# Antibody Fv designs against a DUF7683 domain

A phenylalanine on a loop between two nearby glutamates is the landmark of this site on a DUF7683 domain-containing protein from Tellurirhabdus. The binder is an antibody Fv with a heavy chain (HC) and a light chain (LC). All structures and binding outcomes here come from computational prediction, and none has been tested experimentally.

Target sequence: MALDTEDPGPIQRVVSVFEKESSQFVKLIPLQHFSLEKYKATFDVPANDPSMHEFYEISPEHMPLFRDENIGFAFDEHIYYVECARIEKESSA

Starting Fv: VH: QVQLVQSGAEVKKPGESVKVSCKASGYGSTTYPIHWVRQAPGQGLEWMGWIRIKGSLLQYNEKFKGRVTITADKSTSTAYMELSSLRSEDTAVYYCARDEYGLVYWGQGTTVTVSS VL: DIQMTQSPSSLSASVGDRVTITCKASQNVYTNVAWYQQKPGKAPKLLISSASSLQSGVPSRFSGSGSGTDFTLTISSLQPEDFATYFCQQDYIRTYTFGQGTKVEIK

Here is the predicted structure of the unmutated complex.
């Protein structure tokens, strides 16, 4: 496994929320059931980002992937992305 | 190689505006956030906002909202910061920096001098 | 708004000394703290991310620790090139606040 020499520490997978009209950041929502395999099968992940460290826009066609996440999507008002953030909450040490 | 190259020094009068550019090159240049951070002479660092060039996704420091406009040109991988209604206390070095789980890459800085 | 308070604001030390700089967040930022070194006339340089993760190319005499609200940067054996100003920064919730800085001077 090729770890980068700039290990940023623990990261978590989140949904980032932006205002549709202004493109301004609203909040992060931690993902409870992230699976790299399932997410890569759903999003068009380029070969040079095999761990999905970049951000990926969520559209209505992706909704089956989020059914267990208890997220209230409102695509009329917001833009959503799957991305990485540093650890905000527990469950790890 | 990731690189951030900023536009040159500016001398301005109070009430004018300044627009500083930051050309990003290397992998992820449009997908990792570019931050704007300033430093007045003898002072600390002050975060102004960030932009992801791809998608033009933004956040501003509320302190500057209304006077700062951060924009991007995806075709040239360039971020811009425009500060309006300049005052002498806006005299500072303005940096852009790329956020890759910390501000890893920094531009060389752009000195903006606002003198009456 | 999350405030970061560094202490001390300045210190004098000799080559070989162990130097400790602390940073206190006004609310829980988990491990979302970075440390930067800045020399006069230069851009800041990232030393530590995620409270304790050492950046590539940074000497191992630098270390970071802490979580929650209390964070520490330690230089185990101060070298001549370490005389600089050090800043902590929180990057929790996509806002970014720097501490006011700690100037490390040669005694």
């Amino acid at each position: 496994m090729a770890l980068d020499t700039e290990d940023p520490g623990p990261i978590q997978r989140v949904v980032s929320v932006f205002e549709k009209e202004s493109s301004q950041f609203v909040k992060l929502i931690p993902l409870q059931h992230f699976s790299l395999e399932k997410y890569k099968a759903t999003f068009d992940v380029p070969a040079n980002d095999p761990s999905m460290h970049e951000f990926y826009e969520i559209s209505p066609e992706h909704m089956p992937l989020f059914r267990d996440e208890n997220i209230g999507f409102a695509f009329d008002e917001h833009i959503y992305y799957v991305e990485c953030a540093r650890i905000e909450k527990e469950s790890s040490a | 190689q990731v690189q951030l190259v900023q536009s040159g020094a500016e001398v301005k009068k109070p009430g004018e505006s300044v627009k500083v550019s930051c050309k990003a090159s290397g992998y992820g240049s449009t997908t990792y956030p570019i931050h704007w951070v300033r430093q007045a002479p003898g002072q600390g660092l002050e975060w102004m906002g960030w932009i992801r060039i791809k998608g033009s996704l933004l956040q501003y420091n509320e302190k500057f909202k209304g006077r700062v406009t951060i924009t991007a040109d995806k075709s040239t991988s360039t971020a811009y910061m425009e500060l309006s209604s300049l005052r002498s206390e806006d005299t500072a070095v303005y940096y852009c920096a790329r956020d890759e789980y910390g501000l890893v890459y920094w531009g060389q800085g752009t000195t903006v001098t606002v003198s009456s | 708004d999350i405030q970061m308070t560094q202490s001390p604001s300045s210190l004098s030390a000799s080559v070989g000394d162990r130097v400790t700089i602390t940073c206190k967040a006004s609310q829980n930022v988990y491990t979302n703290v970075a440390w930067y070194q800045q020399k006069p006339g230069k851009a800041p340089k990232l030393l530590i991310s995620s409270a304790s993760s050492l950046q590539s190319g940074v000497p191992s005499r630098f270390s970071g620790s802490g979580s929650g609200t209390d964070f520490t940067l330690t230089i185990s054996s101060l070298q001549p090139e370490d005389f600089a100003t050090y800043f902590c920064q929180q990057d929790y919730i996509r806002t970014y606040t720097f501490g006011q800085g700690t100037k490390v001077e040669i005694k």

Numbering runs sequentially along each chain, not by an antibody scheme. Binder residues are marked HC or LC, and all others belong to the target.

In the starting model, CDR-H2 rests on target Phe18, Phe25, Phe55 and Tyr81, while HC Leu58 pairs its backbone with Ser23 and Phe25. HC Arg52 and LC Arg94 form salt bridges with Glu83. CDR-H3 and the light chain meet the loop from Arg86 to Lys89. Each design is compared with the baseline, the best design up to that point.

## CDR-H2 and the surrounding contacts

LC S49A leaves predicted binding essentially unchanged, and the starting Fv remains the baseline. This framework position only grazes target Arg86 as either serine or alanine, so the hydroxyl appears dispensable. LC Tyr30 loses its packing on Glu88 without evident cost.

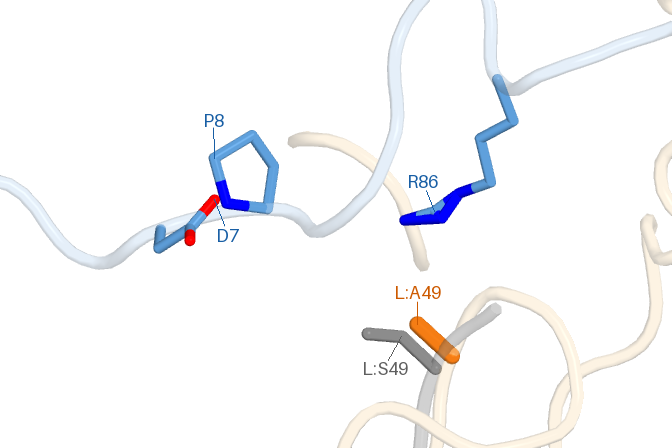
LC S49A near target Asp7, Pro8 and Arg86, with the old side chain in gray, the new one in orange and target residues in blue. In every panel, a dashed line is a polar contact in that particular model; some don't hold up in repeat predictions, and the text doesn't count them.

HC K54R with LC I93L is predicted to diminish binding severely. In the baseline, HC Lys54 lies against target Phe55, and LC Ile93 brushes Phe25. The variant cannot be placed reliably on the target, so its contacts offer no explanation. Both substitutions preserve chemical class but alter shape, and either could be responsible.

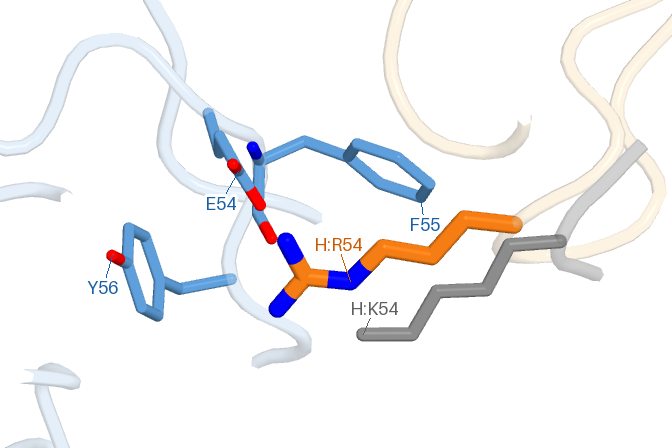
HC K54R overlaid on the baseline pose, beside target Glu54, Phe55 and Tyr56.

HC G55K with HC Y101F gives a better predicted binder and becomes the baseline. HC Gly55 scarcely reached target Ser23, whereas the lysine packs on Phe55 and forms a salt bridge with Glu57. A long hydrocarbon stem with a positive tip plausibly suits this aromatic and acidic patch.

HC Phe101 keeps the tyrosine's packing on Ile11 and Arg86 and adds Cys84, but loses Pro8 and the backbone hydrogen bond to Arg86. LC Asn32 and LC Tyr92 also release Ile87 and Glu88, respectively. This design alone cannot divide the credit between its substitutions.

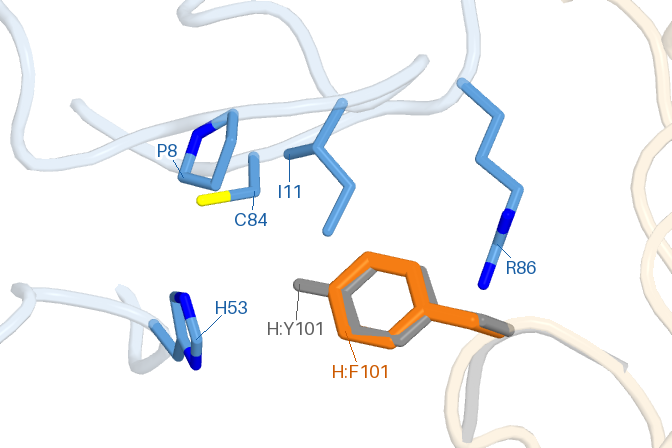
HC Y101F among target Pro8, Ile11, His53, Cys84 and Arg86.

HC G28S with HC T31N yields a poorer predicted binder. HC position 28 makes no lasting target contact with either residue. HC Asn31 retains the threonine's packing on Glu54 and Phe55 and adds a hydrogen bond to Glu54, so the contacts do not explain the decline. Replacing the glycine might strain CDR-H1, but that substitution is not tested alone.

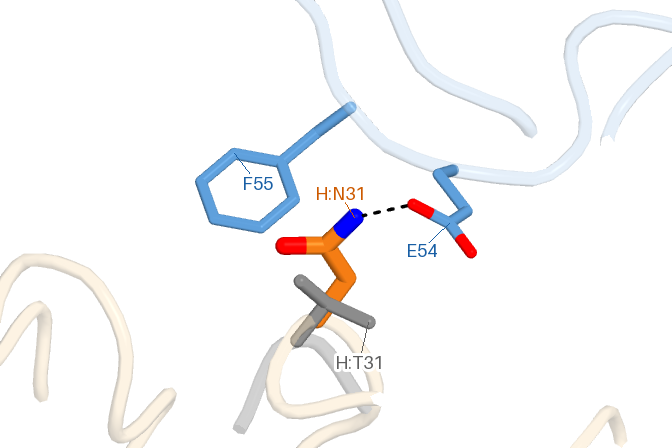
HC T31N beside target Glu54 and Phe55.

HC R52Q with HC L57E is predicted to diminish binding sharply, and no dependable pose emerges. HC Arg52 had packed on Phe55 and paired with Glu83, a salt bridge that neutral glutamine cannot make. HC Leu57 had nestled among Phe18, Phe55 and Tyr81, where a carboxylate would probably be costly to bury. Either change could account for the result.

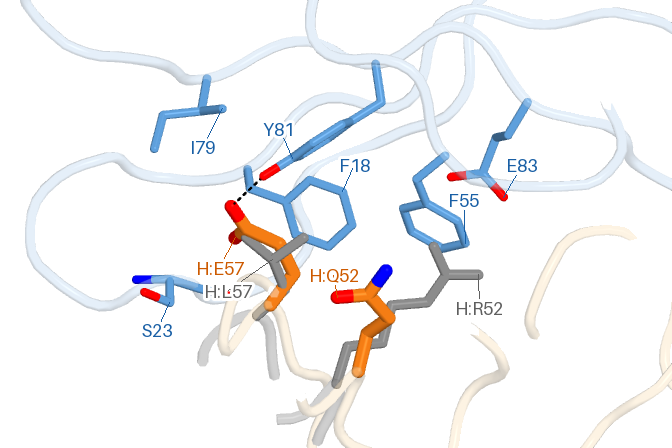
HC L57E and HC R52Q with target Phe18, Ser23, Phe55, Ile79, Tyr81 and Glu83.

## CDR-L3, CDR-H3 and the neighbouring loops

With HC T31S and LC R94Y, predicted binding holds steady, and the baseline stays. HC Ser31 trades packing on Glu54 and Phe55 for a hydrogen bond to Glu54. LC Tyr94 packs on Phe25 and Leu28 as the arginine did. It replaces the Glu83 salt bridge with a hydrogen bond and drops the bond to the Cys84 backbone. A positive charge seems unnecessary here.

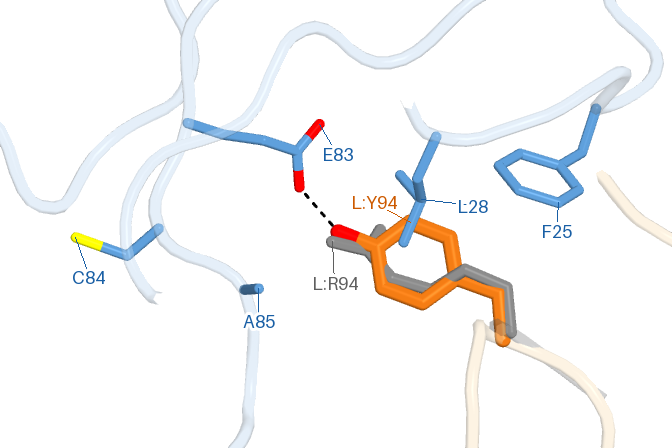
LC R94Y near target Phe25, Leu28, Glu83, Cys84 and Ala85.

HC F101Y with LC R94Y likewise makes little difference to predicted binding and is not retained. LC Tyr94 again touches Phe25 and Leu28, and both packs on and hydrogen bonds to Glu83. HC Tyr101 only skims His53, Cys84 and Arg86, in place of the phenylalanine's firmer packing. Either ring appears acceptable, which suggests that HC Lys55 supplied much of the earlier gain.

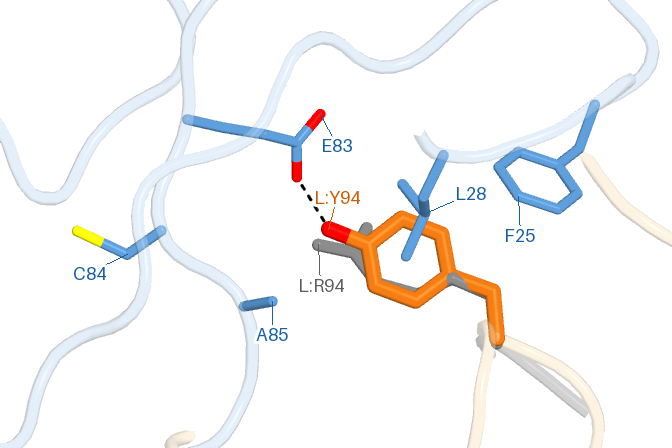
LC R94Y, in the design with HC F101Y, beside target Phe25, Leu28, Glu83, Cys84 and Ala85.

HC K55G with HC F101G makes a far poorer predicted binder, with no well-defined pose. The pair removes the lysine that engaged target Phe55 and Glu57, together with the ring that covered Ile11, Cys84 and Arg86. The starting Fv docks with HC Gly55 and an aromatic residue at HC position 101, so the lysine's absence alone is unlikely to explain this.

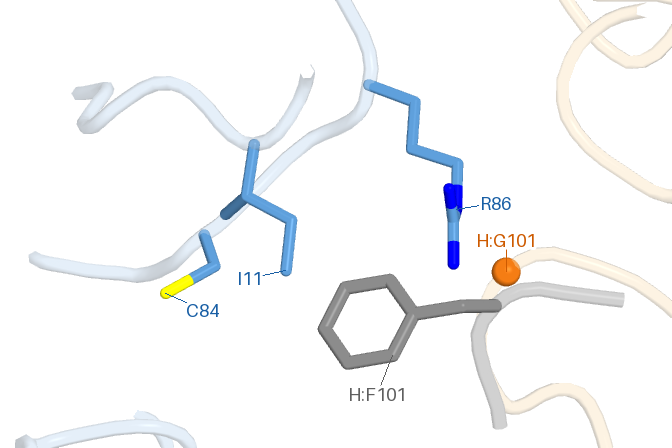
HC F101G superimposed on the baseline pose, with target Ile11, Cys84 and Arg86.

HC S56V alone is predicted to diminish binding greatly. The serine makes only glancing contact with target Ser23, and the valine gains a backbone hydrogen bond to it, so the contacts do not account for the loss. One possibility is that a β-branched residue fits poorly in the CDR-H2 turn, which positions several contact residues.

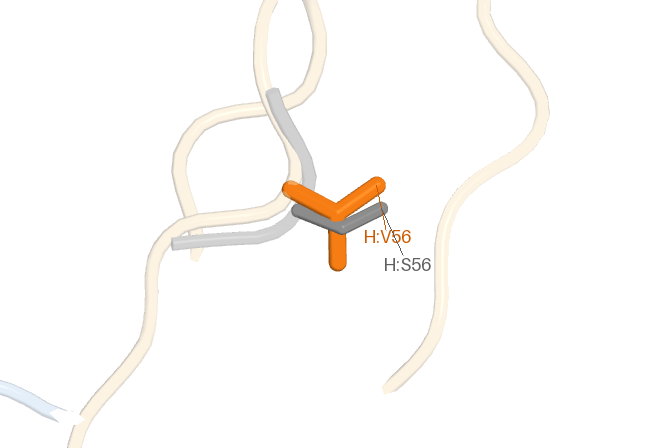
HC S56V, with no target residue near enough to be drawn.

HC F101G with LC T31S produces a poorer predicted binder. HC Gly101 offers a backbone hydrogen bond to Arg86 but cannot replace the ring's packing on Ile11, Cys84 and Arg86. LC Ser31 loses the threonine's hydrogen bond to Glu88 and just reaches Lys89, while LC Arg94 lets go of the Cys84 backbone. Both designs containing HC Gly101 decline, consistent with a need for bulk there, although neither isolates it.

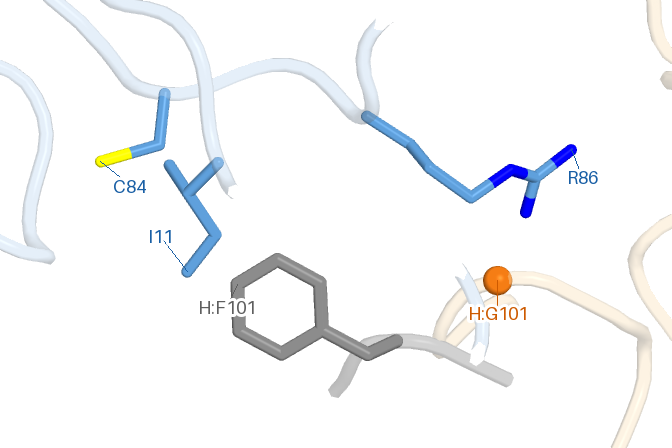
HC F101G facing target Ile11, Cys84 and Arg86.

## The rim near Arg86 and Glu54

LC Y30R with LC S50N has no clear effect on predicted binding and is not carried forward. LC Arg30 exchanges the tyrosine's packing on Glu88 for packing on Glu90 and a hydrogen bond to the Lys89 backbone. LC Asn50 still touches Arg86 but lacks the serine's hydrogen bond, and HC Phe101 picks up Ala85. This polar edge seems to accept alternative arrangements.

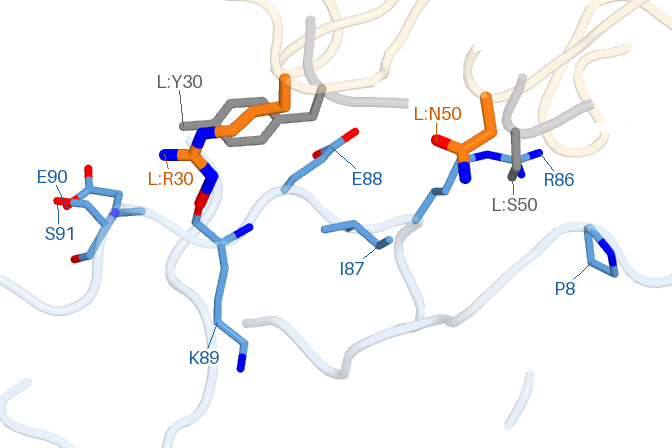
LC Y30R and LC S50N with target Pro8 and the stretch from Arg86 to Ser91.

HC Y27F is predicted to bind about as well as the baseline, which is kept. Removing the hydroxyl eliminates a hydrogen bond to target Glu54, and the ring instead rests on Ala2 and Asn48. The bond may be worth little, or the new packing may offset it.

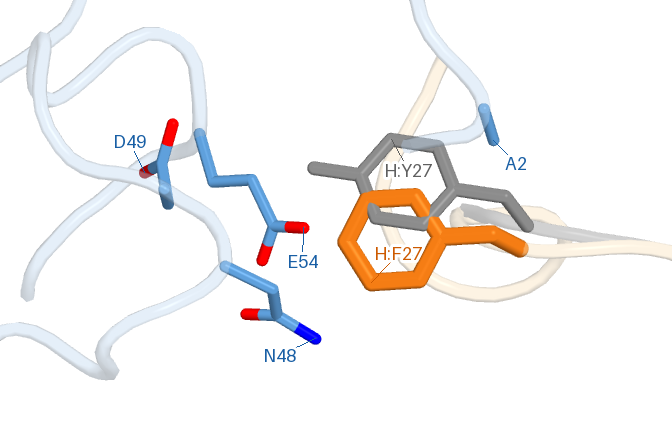
HC Y27F near target Ala2, Asn48, Asp49 and Glu54.

LC S50G with LC R94G also leaves predicted binding level and is set aside. LC Gly50 gives up the hydrogen bond and packing with Arg86. LC Gly94 merely brushes Phe25, abandoning the arginine's contacts with Leu28, Glu83 and Cys84. These interactions look substantial but apparently contribute little overall, perhaps because HC Arg52 is still available to pair with Glu83.

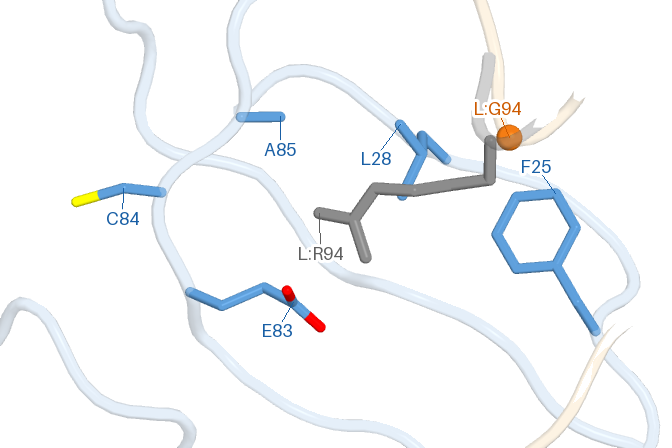
LC R94G opposite target Phe25, Leu28, Glu83, Cys84 and Ala85.

For HC Y27K with LC S50L, predicted binding is again much the same, and the baseline stands. HC Lys27 loses the tyrosine's bond to Glu54 and finds no stable partner, despite its complementary charge. LC Leu50 packs on Arg86 without a hydrogen bond, and HC Phe101 gains contact with Ala85. Neither original hydroxyl appears essential.

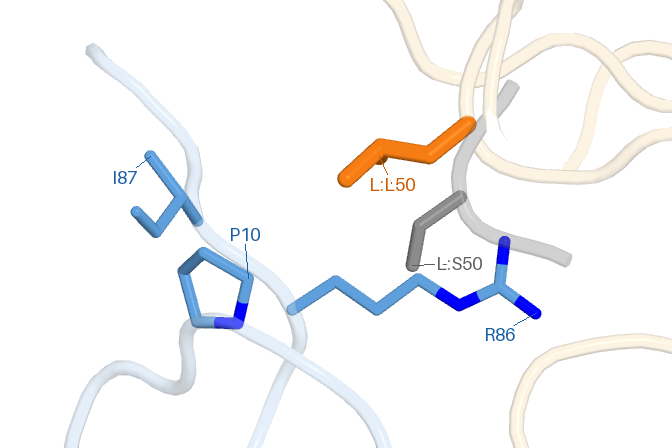
LC S50L beside target Pro10, Arg86 and Ile87.

## The Glu54–Phe55 loop and the CDR3 loops

HC T31S with HC L103I is predicted to boost binding, and both substitutions enter the baseline. HC Ser31 again swaps packing on Glu54 and Phe55 for a hydrogen bond to Glu54. HC Lys54 gains a salt bridge to that same glutamate, while LC Tyr30 leaves Glu88. Neither leucine nor isoleucine at HC position 103 holds a target contact. Because HC T31S brought no gain alongside LC R94Y, the isoleucine may help indirectly, though its effect is not isolated.

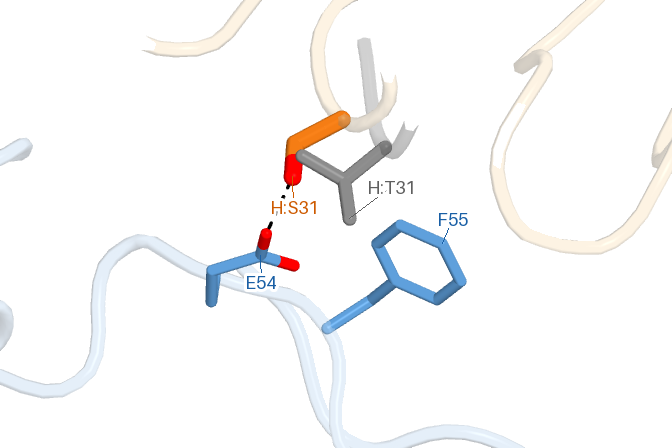
HC T31S next to target Glu54 and Phe55.

HC K54Y gives a poorer predicted binder. The tyrosine still packs on target Phe55 but cannot form the salt bridge with Glu54. Packing is also lost between HC Lys55 and Phe55, HC Tyr60 and Gln24, and HC Phe101 and Arg86. Since the design with arginine here also fared badly, lysine's slim, flexible shape may matter as well as its charge.

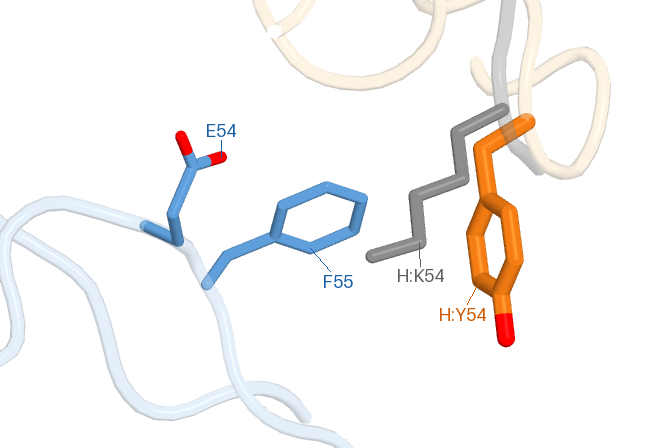
HC K54Y against target Glu54 and Phe55.

LC Y96W is predicted to boost binding and becomes the baseline. Neither aromatic residue keeps a contact with the target, so the effect is presumably indirect. LC Ile93 now packs on Phe25, LC Tyr30 regains Glu88, and LC Arg94 withdraws from Phe25 and Leu28. This position typically lies where the antibody chains meet, and the larger ring may reseat CDR-L3.

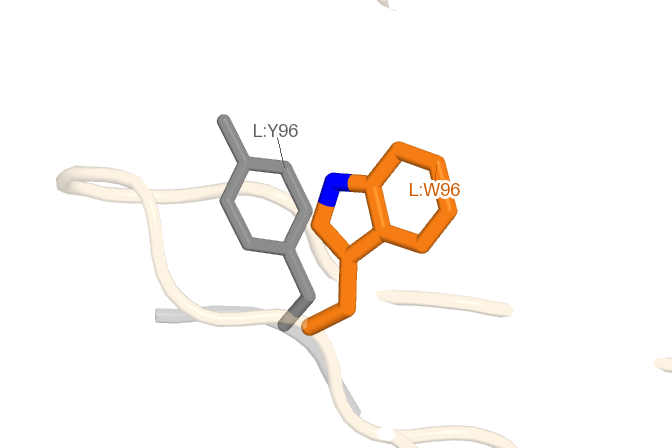
LC Y96W, with no target residue close enough to appear.

## What the target asks of a binder

The best design combines HC T31S, G55K, Y101F and L103I with LC Y96W. It has a confidently modelled interface and is a far better predicted binder than the starting Fv.

Final Fv: VH: QVQLVQSGAEVKKPGESVKVSCKASGYGSTSYPIHWVRQAPGQGLEWMGWIRIKKSLLQYNEKFKGRVTITADKSTSTAYMELSSLRSEDTAVYYCARDEFGIVYWGQGTTVTVSS VL: DIQMTQSPSSLSASVGDRVTITCKASQNVYTNVAWYQQKPGKAPKLLISSASSLQSGVPSRFSGSGSGTDFTLTISSLQPEDFATYFCQQDYIRTWTFGQGTKVEIK

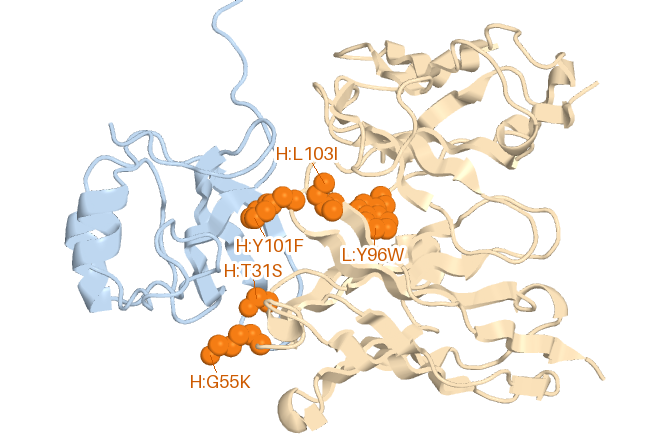
The whole final complex, with the target in pale blue, the binder in pale orange and side chains that differ from the start as orange spheres.

The predictions favor an interface built around CDR-H2. HC Trp50 and HC Leu57 supply hydrophobic surface for the target's aromatic cluster, HC Leu58 pairs through its backbone, and HC Arg52 bridges to Glu83. Lysines at HC positions 54 and 55 suit target Phe55 and its acidic neighbours, although only their packing persists in the final model.

They also favor an aromatic ring at HC position 101, facing Ile11, Cys84 and Arg86. Serine at HC position 31 can bond to Glu54, while HC Ile103 and LC Trp96 may provide support from behind the contact surface. HC position 27 and LC positions 30, 49, 50 and 94 tolerate the replacements tried.

The predictions argue against valine at HC position 56 and tyrosine at HC position 54. From paired substitutions, they also caution against glycine at HC position 101, arginine at HC position 54, and removing the charge of HC Arg52 while making HC position 57 acidic. An added hydrogen bond is not by itself a sign of better predicted binding.